# Nanobody variants against a CPCC domain protein

The target is a cysteine-rich CPCC domain-containing protein from Gammaproteobacteria.

Target sequence: MYRTPELKIEIKSGMDIGEIHSLLAKALEFPDYYGKNWDAFDECINDDEASNPPGKLIVKGWDHFVREHLKDAKLFWSCLDERTDTKKPTEVLVTPRACPCCGYLTLSDWVSGSWEICSVCSWEDDEVQFRNPDYEGGANRESLNQARARFSGKQVPKEIVRDFRATYS

Starting nanobody sequence: EVQLVESGGGLVQPGGSLTLSCAASGSVSSIDIMAWYRQAPGKKRELVAGIRSEGRIRYADSVKGRFTISRDNAKNSVYLQMNSLRAEDTAVYYCAVYNYLDDDEVHWGQGTLVTVSS

Backbone model:
Amino acid sequence: MYRTPELKIEIKSGMDIGEIHSLLAKALEFPDYYGKNWDAFDECINDDEASNPPGKLIVKGWDHFVREHLKDAKLFWSCLDERTDTKKPTEVLVTPRACPCCGYLTLSDWVSGSWEICSVCSWEDDEVQFRNPDYEGGANRESLNQARARFSGKQVPKEIVRDFRATYS
Amino acid sequence: EVQLVESGGGLVQPGGSLTLSCAASGSVSSIDIMAWYRQAPGKKRELVAGIRSEGRIRYADSVKGRFTISRDNAKNSVYLQMNSLRAEDTAVYYCAVYNYLDDDEVHWGQGTLVTVSS
Repeated sequence: MYRTPELKIEIKSGMDIGEIHSLLAKALEFPDYYGKNWDAFDECINDDEASNPPGKLIVKGWDHFVREHLKDAKLFWSCLDERTDTKKPTEVLVTPRACPCCGYLTLSDWVSGSWEICSVCSWEDDEVQFRNPDYEGGANRESLNQARARFSGKQVPKEIVRDFRATYS
Repeated sequence: EVQLVESGGGLVQPGGSLTLSCAASGSVSSIDIMAWYRQAPGKKRELVAGIRSEGRIRYADSVKGRFTISRDNAKNSVYLQMNSLRAEDTAVYYCAVYNYLDDDEVHWGQGTLVTVSS
């Protein structure tokens, strides 16, 4: 009945997928018969009587989810990204967030434009340059598109993962 | 909609001080980030300093130790104390605010000119 405007969950390193399903089911108010699989998730999230999704869902530990359960993270995203019904959609926000330059999960704040410096490519998260990717200036001397073209992923620490949603062309 | 009014610019000698002020009005309830950018003649607009509502602060390397940013959340205002001014600090200074809850837009003031000249 009452819809929460914002909800935060945390996925910790070492959680198995069953624990992640239980976390999601509790947060989204799925029924006790929830089958703990992504077909069941999709069914519940699209049924007004089987879930209570928030306006914003903030997922902490997104890097743990992507690193340790990549296939499941992609299915989770597919279920929520594809909602187009007449109910208010749920905006999914994650931390760590993908760097706008390199796509690696290095930014600790879900808020865009935080001026955080990416530990992989040294891009500083400047909202002006994010919204105008050809703009040379702001927190970075080169534009976002110039920085993207220069970046090489060959020297990235193995434990830092790239967000599969980062499709910068 | 957010409206920004800057003040405090002017002509100052090298080594001098100025305080810039920016007051935000309108849809201000969800402003998190307040910042100062500057644009010198023939240059691109660059970040000078930023401050979040919880107090996290970022300075450009060129101004660390000389400039101090602060904010008054009750007045929706941000301040830039500029000390030990140099000729290279001559620029139009712009207030910028970011409201992550609304239309996700960066809002700019009209700018205030700072001239550092002997």

Every structure and binding outcome described here is computed, not measured.

## 1. Ala35Val and Tyr98Asn

In the starting binder, our current lead, Ala35 (numbered sequentially along the chain) rests against target Trp115, and Tyr98 against target Val111 and Glu127. The predicted binding outcome for this pair is a large loss. The design cannot be placed reliably on the target, and neither edit can be blamed alone.

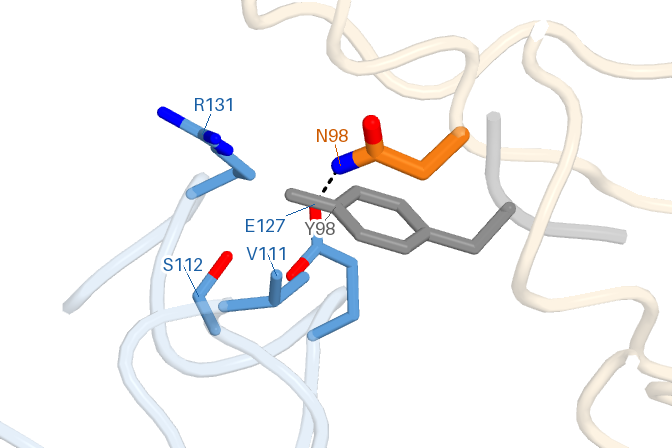
Tyr98Asn, with the old side chain gray, the new one orange, and target Val111, Ser112, Glu127 and Arg131 blue. Throughout, dashed lines are the polar contacts of just the one model drawn; the text follows the consensus of the predictions, so the two can differ.

## 2. Tyr98Asn and Tyr100Ile

Both CDR3 tyrosines touch target Val111, and Tyr100 also reaches target Trp110. Think of these edits as a downgrade to predicted binding. No dependable pose emerges; removing both rings may leave this nonpolar patch poorly covered.

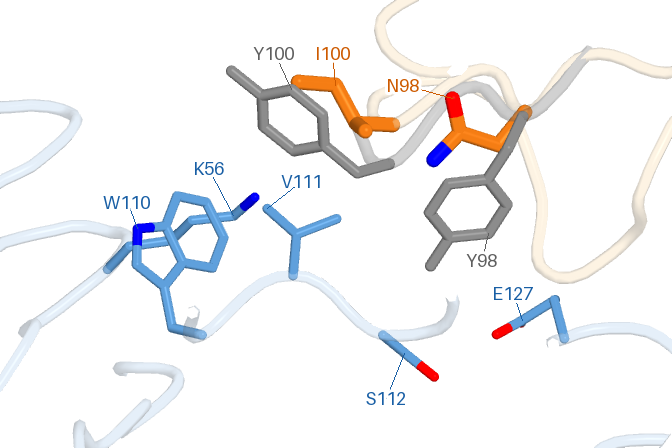
Tyr100Ile and Tyr98Asn overlaid on the earlier pose, near target Trp110, Val111 and Glu127.

## 3. Ile33Leu and Asp104Trp

Ile33 in CDR1 contacts target Trp115. Asp104 in CDR3 forms a salt bridge with target Arg131 but sits near the target's like-charged Glu127. Prediction places this design below the current lead. Its binding geometry is uncertain, so contacts cannot tell us why.

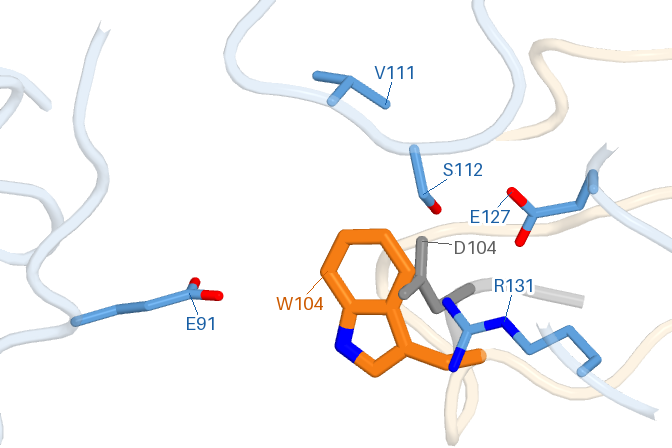
Asp104Trp, with target residues including Glu127 and Arg131.

## 4. Arg52Asn and Tyr100Met

Arg52 in CDR2 pairs with target Asp109, while Tyr100 lies against target Trp110 and Val111. This design is expected to bind worse. Its placement is unresolved, though giving up a salt bridge and an aromatic ring is a plausible cost.

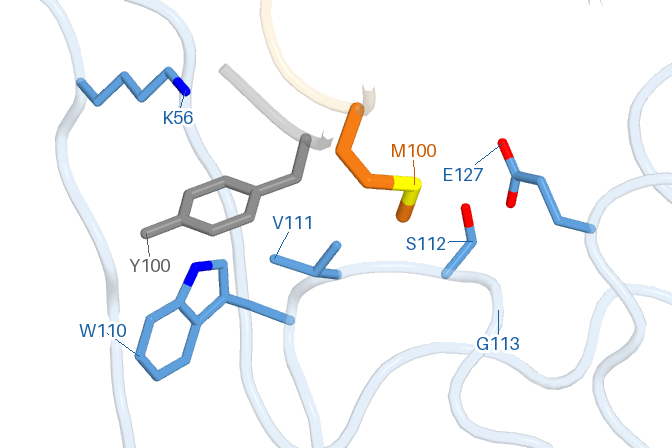
Tyr100Met beside target Trp110, Val111 and Ser112.

## 5. Tyr98Val and Asp104Gly

Tyr98 meets target Val111 and Glu127, and Asp104 pairs with target Arg131. Predicted binding increases, and both edits are carried forward.

Val98 still touches target Glu127, and Gly104 keeps a backbone hydrogen bond to target Arg131. Binder Arg52 gains contact with target Trp115. Smaller side chains and less repulsion from Glu127 may let CDR3 settle better, although the edits' contributions cannot be separated.

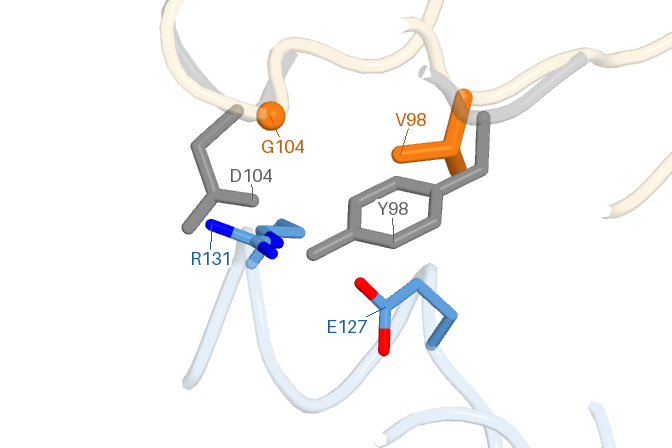
Tyr98Val and Asp104Gly near target Glu127 and Arg131, with the old binder overlaid on the new pose.

## 6. Arg56Leu and Arg58Ala

In CDR2, Arg56 hydrogen-bonds to the backbone of target Ser114, while Arg58 lies on target Trp115 and pairs with Glu124. Introducing these edits sharply decreases predicted affinity. Leu56 and Ala58 still touch Ser114 and Trp115 respectively, but the hydrogen bond and salt bridge vanish, probably with too little packing to compensate.

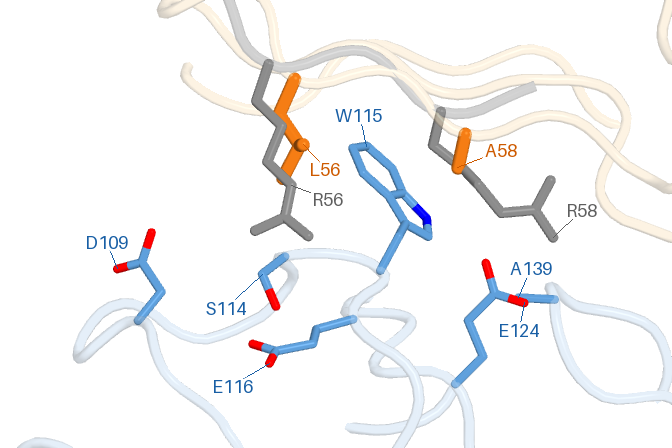
Arg56Leu and Arg58Ala facing target Ser114, Trp115 and Glu124.

## 7. Arg58Tyr

This edit removes the charge that binder Arg58 offers target Glu124, next to Trp115. Against the current lead, the computed outcome is a gain, and Tyr58 is kept. Its ring packs against target Trp115, Glu124 and Ala139, suggesting that broad aromatic contact is worth more here than the salt bridge.

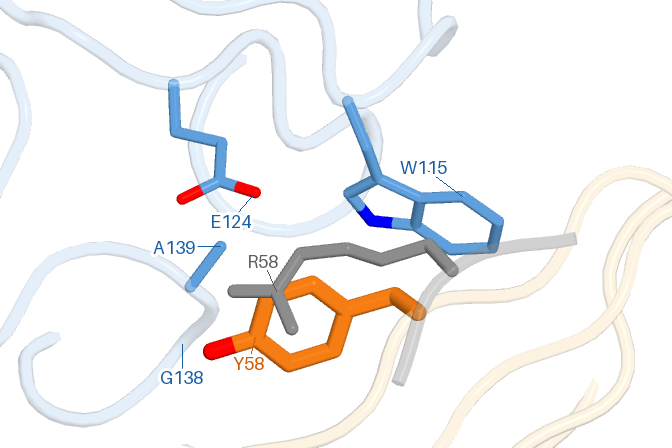
Arg58Tyr among target Trp115, Glu124, Gly138 and Ala139.

## 8. Val28Ile and Asn99Gly

Val28 in CDR1 has no consistent target contact, and Asn99 in CDR3 only grazes target Arg131. Count this pair as a predicted downgrade. Ile28 stays out of steady contact, while Gly99 gains a backbone hydrogen bond to Arg131, so the contacts do not explain the loss.

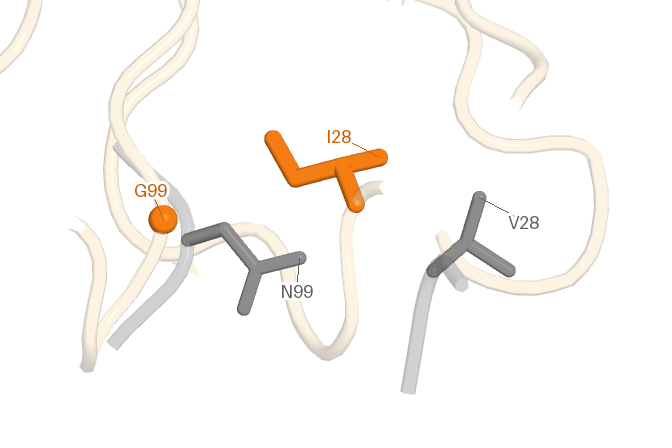
Asn99Gly and Val28Ile, with no target residue near enough to draw.

## 9. Ile33Leu and Arg56Lys

Ile33 now touches target Glu127, while Arg56 hydrogen-bonds to target Ser114 and leans on Trp115. The design is predicted to be about level with the current lead, which stays. Leu33 meets Trp115, and Lys56 only skims the target. Both edits may be tolerated, or their effects may cancel.

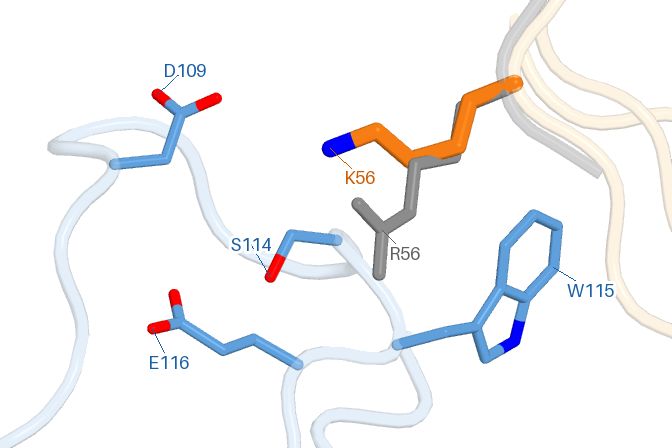
Arg56Lys near target Asp109, Ser114 and Trp115.

## 10. Gly50Ile

Gly50 in CDR2 makes only marginal contact with target Trp115. The model marks this design as a much worse binder and finds no reliable pose. A branched side chain probably lacks room here: a residue with little contact can matter by leaving space.

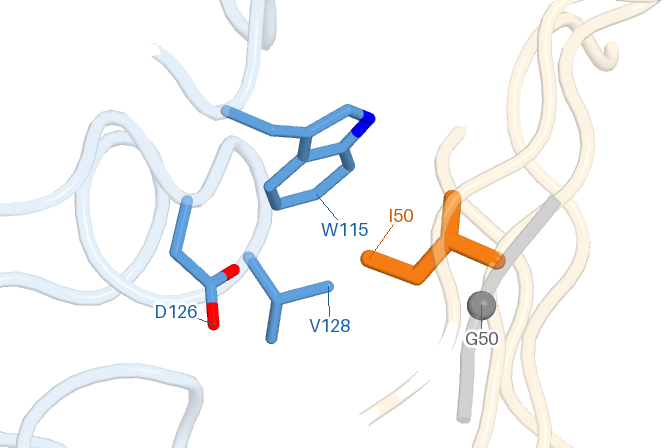
Gly50Ile with target Trp115, Asp126 and Val128.

## 11. Tyr58Phe

This edit takes the hydroxyl off the binder ring that contacts target Trp115, Glu124 and Ala139. The computed change in binding is essentially none, and Tyr58 stays. Phe58 keeps the same partners, implying that the ring does the work.

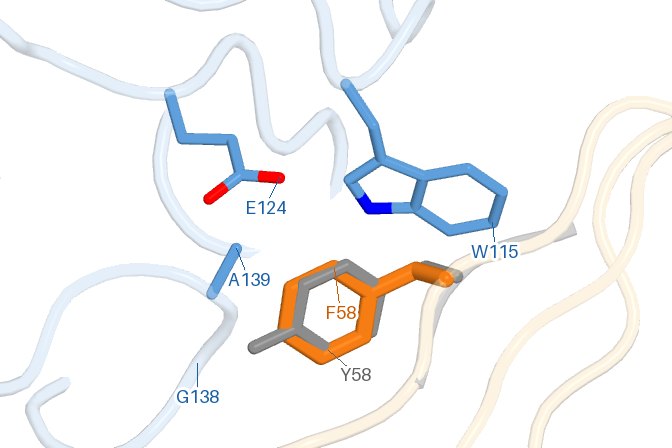
Tyr58Phe against target Trp115, Glu124 and Ala139.

## 12. Arg52Met and Val98Tyr

Arg52 hydrogen-bonds to the target backbone at Ser112 and Gly113, and Val98 now rests on target Arg131. Together the edits greatly reduce modelled affinity.

Met52 touches target Ser114 and Trp115 but cannot donate those hydrogen bonds, while Tyr98 meets target Glu127 and Val128. Lost polar anchoring, renewed bulk in CDR3, or both could be responsible.

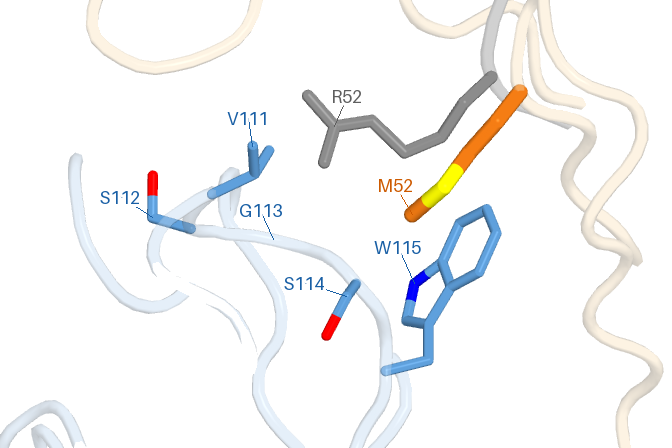
Arg52Met beside the target stretch from Val111 to Trp115.

## 13. Ile33Val and Gly50Asp

Ile33 contacts target Glu127, and Gly50 brushes target Trp115. Relative to the current lead, the predicted result is a large loss. No trustworthy pose appears. This fits the crowding inferred in design 10, though Val33 may contribute.

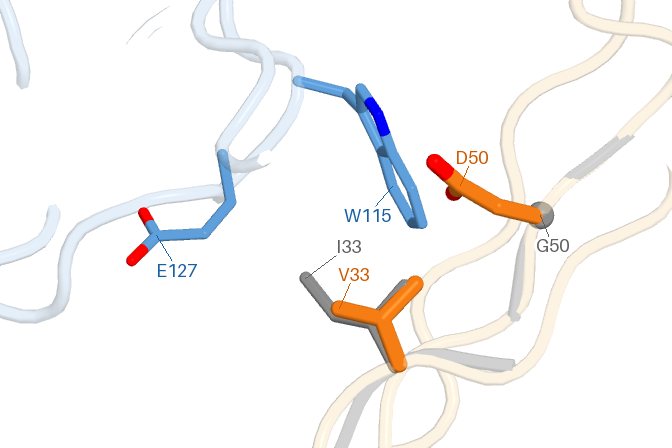
Ile33Val and Gly50Asp superimposed on the earlier pose, with target Trp115 and Glu127.

## 14. Ile51Tyr and Val98Pro

Ile51 in CDR2 scarcely reaches target Trp115, while Val98 sits against target Arg131. Read these edits as a step down in expected binding. Tyr51 remains peripheral, Pro98 shifts to target Val128, and binder Trp108 loses contact with target Tyr135. Proline may distort the base of CDR3, but its effect is not isolated.

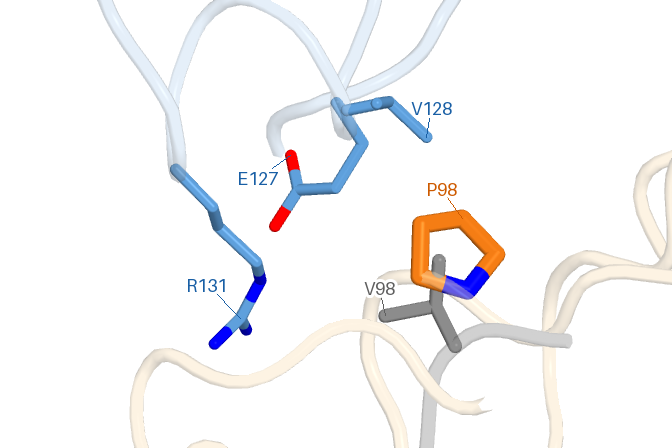
Val98Pro near target Glu127, Val128 and Arg131.

## 15. Glu54Asp and Arg56Lys

Glu54 in CDR2 has no stable target partner, while Arg56 engages target Ser114 and Trp115. Prediction places this design above the current lead, and both edits are kept.

Lys56 rests on Ser114, and Asp54 approaches target Asp109, a seemingly unfavorable pairing. However, binder Arg52 gains a salt bridge to Asp109 and a hydrogen bond to the backbone of target Val111. The benefit may therefore be indirect, through a better-seated Arg52.

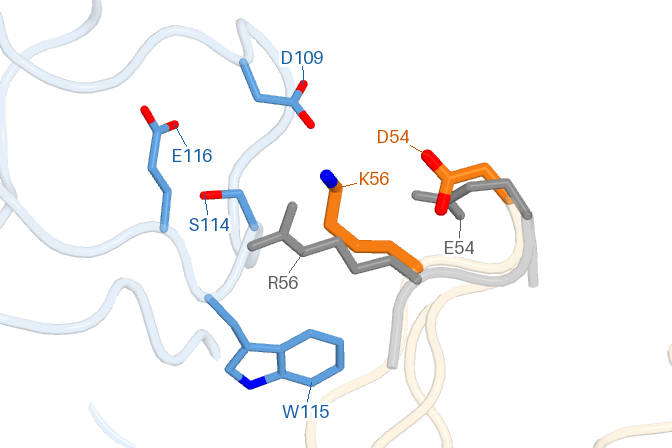
Arg56Lys and Glu54Asp with target Asp109, Ser114 and Trp115.

## 16. Tyr58Asn and Gly104Pro

Tyr58 covers target Trp115, Glu124 and Ala139, while Gly104 lightly touches target Arg131. The prediction is a weaker binder. Asn58 keeps Trp115 and hydrogen-bonds to Glu124 but loses Ala139, and Pro104 adds no contact. Binder Arg52 also loses hydrogen bonds to target Val111 and Ser112. The missing ring is a likely cause, though proline's rigidity could matter.

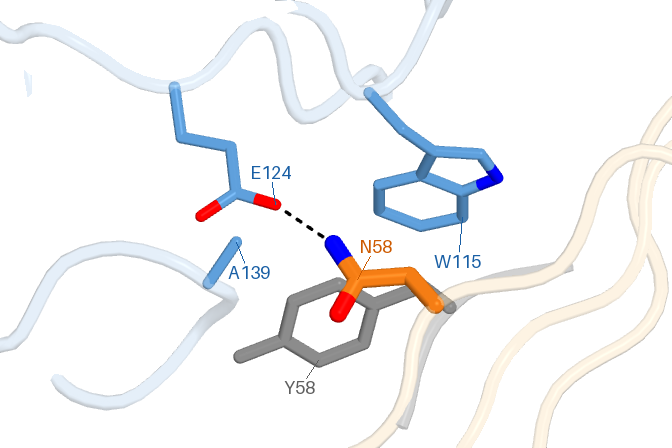
Tyr58Asn beside target Trp115, Glu124 and Ala139.

## 17. Lys56Arg and Tyr58Lys

Lys56 contacts target Ser114, and Tyr58 spans target Trp115, Glu124 and Ala139. Computed binding decreases steeply. Yet Arg56 forms a salt bridge with target Asp109, and Lys58 with Glu124. Since earlier leads carried Arg56, suspicion falls mainly on the lost ring and its Ala139 contact, which charge pairing apparently cannot replace.

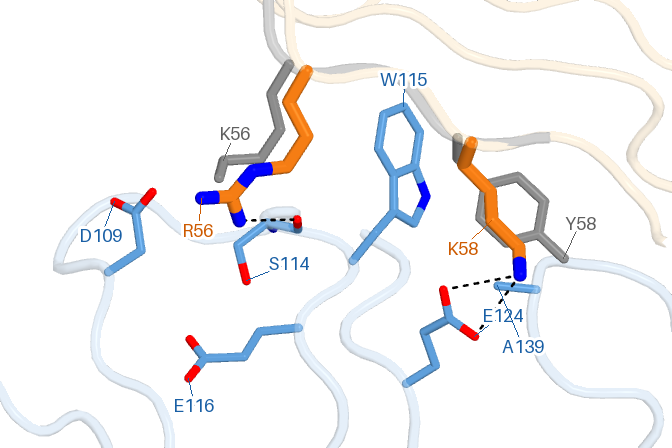
Tyr58Lys and Lys56Arg facing target Asp109, Trp115, Glu124 and Ala139.

## 18. Ile51Trp

Binder Ile51 has only glancing contact with target Trp115. Introducing tryptophan leaves predicted affinity about unchanged, so Ile51 stays. Binder Tyr100 gains contacts with target Val111 and Ser112, but Trp51 itself hardly engages the target, which may be why its bulk is tolerated.

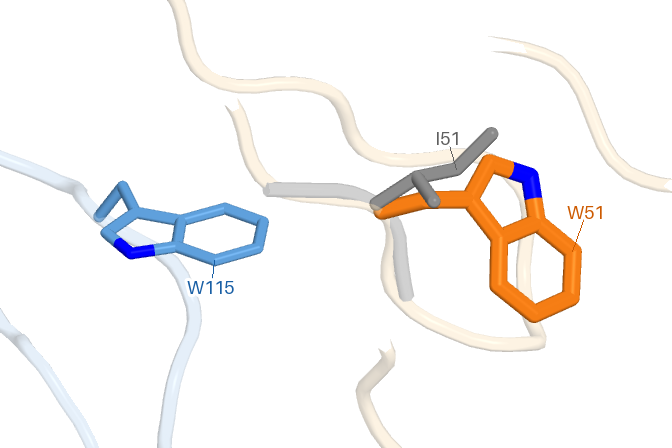
Ile51Trp with target Trp115.

## The best design and what this target favors

Design 15 is the best overall and is predicted to bind far better than the start. It carries Glu54Asp, Arg56Lys, Arg58Tyr, Tyr98Val and Asp104Gly.

Final sequence: EVQLVESGGGLVQPGGSLTLSCAASGSVSSIDIMAWYRQAPGKKRELVAGIRSDGKIYYADSVKGRFTISRDNAKNSVYLQMNSLRAEDTAVYYCAVVNYLDDGEVHWGQGTLVTVSS

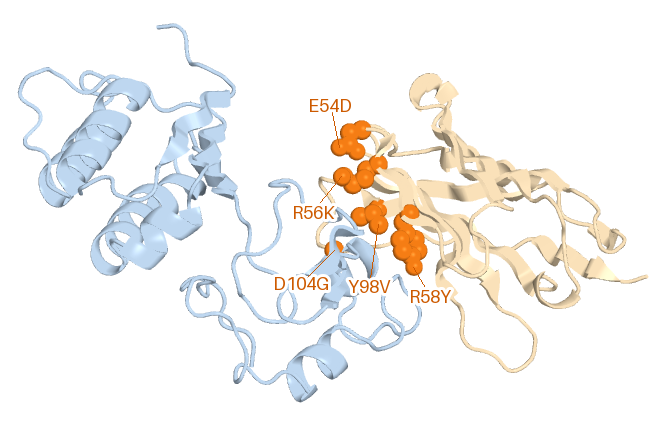
The final complex, with the target pale blue, the binder pale orange, and side chains that differ from the start as orange spheres.

The predictions favor a CDR2 fitted around target Trp115. The clearest evidence, from single edits, supports an aromatic ring at binder position 58, either Tyr or Phe, and glycine at 50. Paired edits suggest keeping Arg52, which binds target Asp109 and the backbone from Val111 to Gly113, with Asp54 and Lys56 alongside it in the binder.

In CDR3, they favor the small, uncharged combination of Val98 and Gly104 near target Arg131. The binder's framework residues Tyr37, Lys44, Arg45, Leu47 and Trp108 hold the target loop from Tyr135 to Ala139, although no edit tests them.

The predictions argue against bulk or charge at binder position 50, and against trading the ring at 58 for a small, polar or charged side chain. Less certainly, they disfavor Asn, Pro or Tyr at 98. Although this target surface is acidic, extra salt bridges do not guarantee better predicted binding.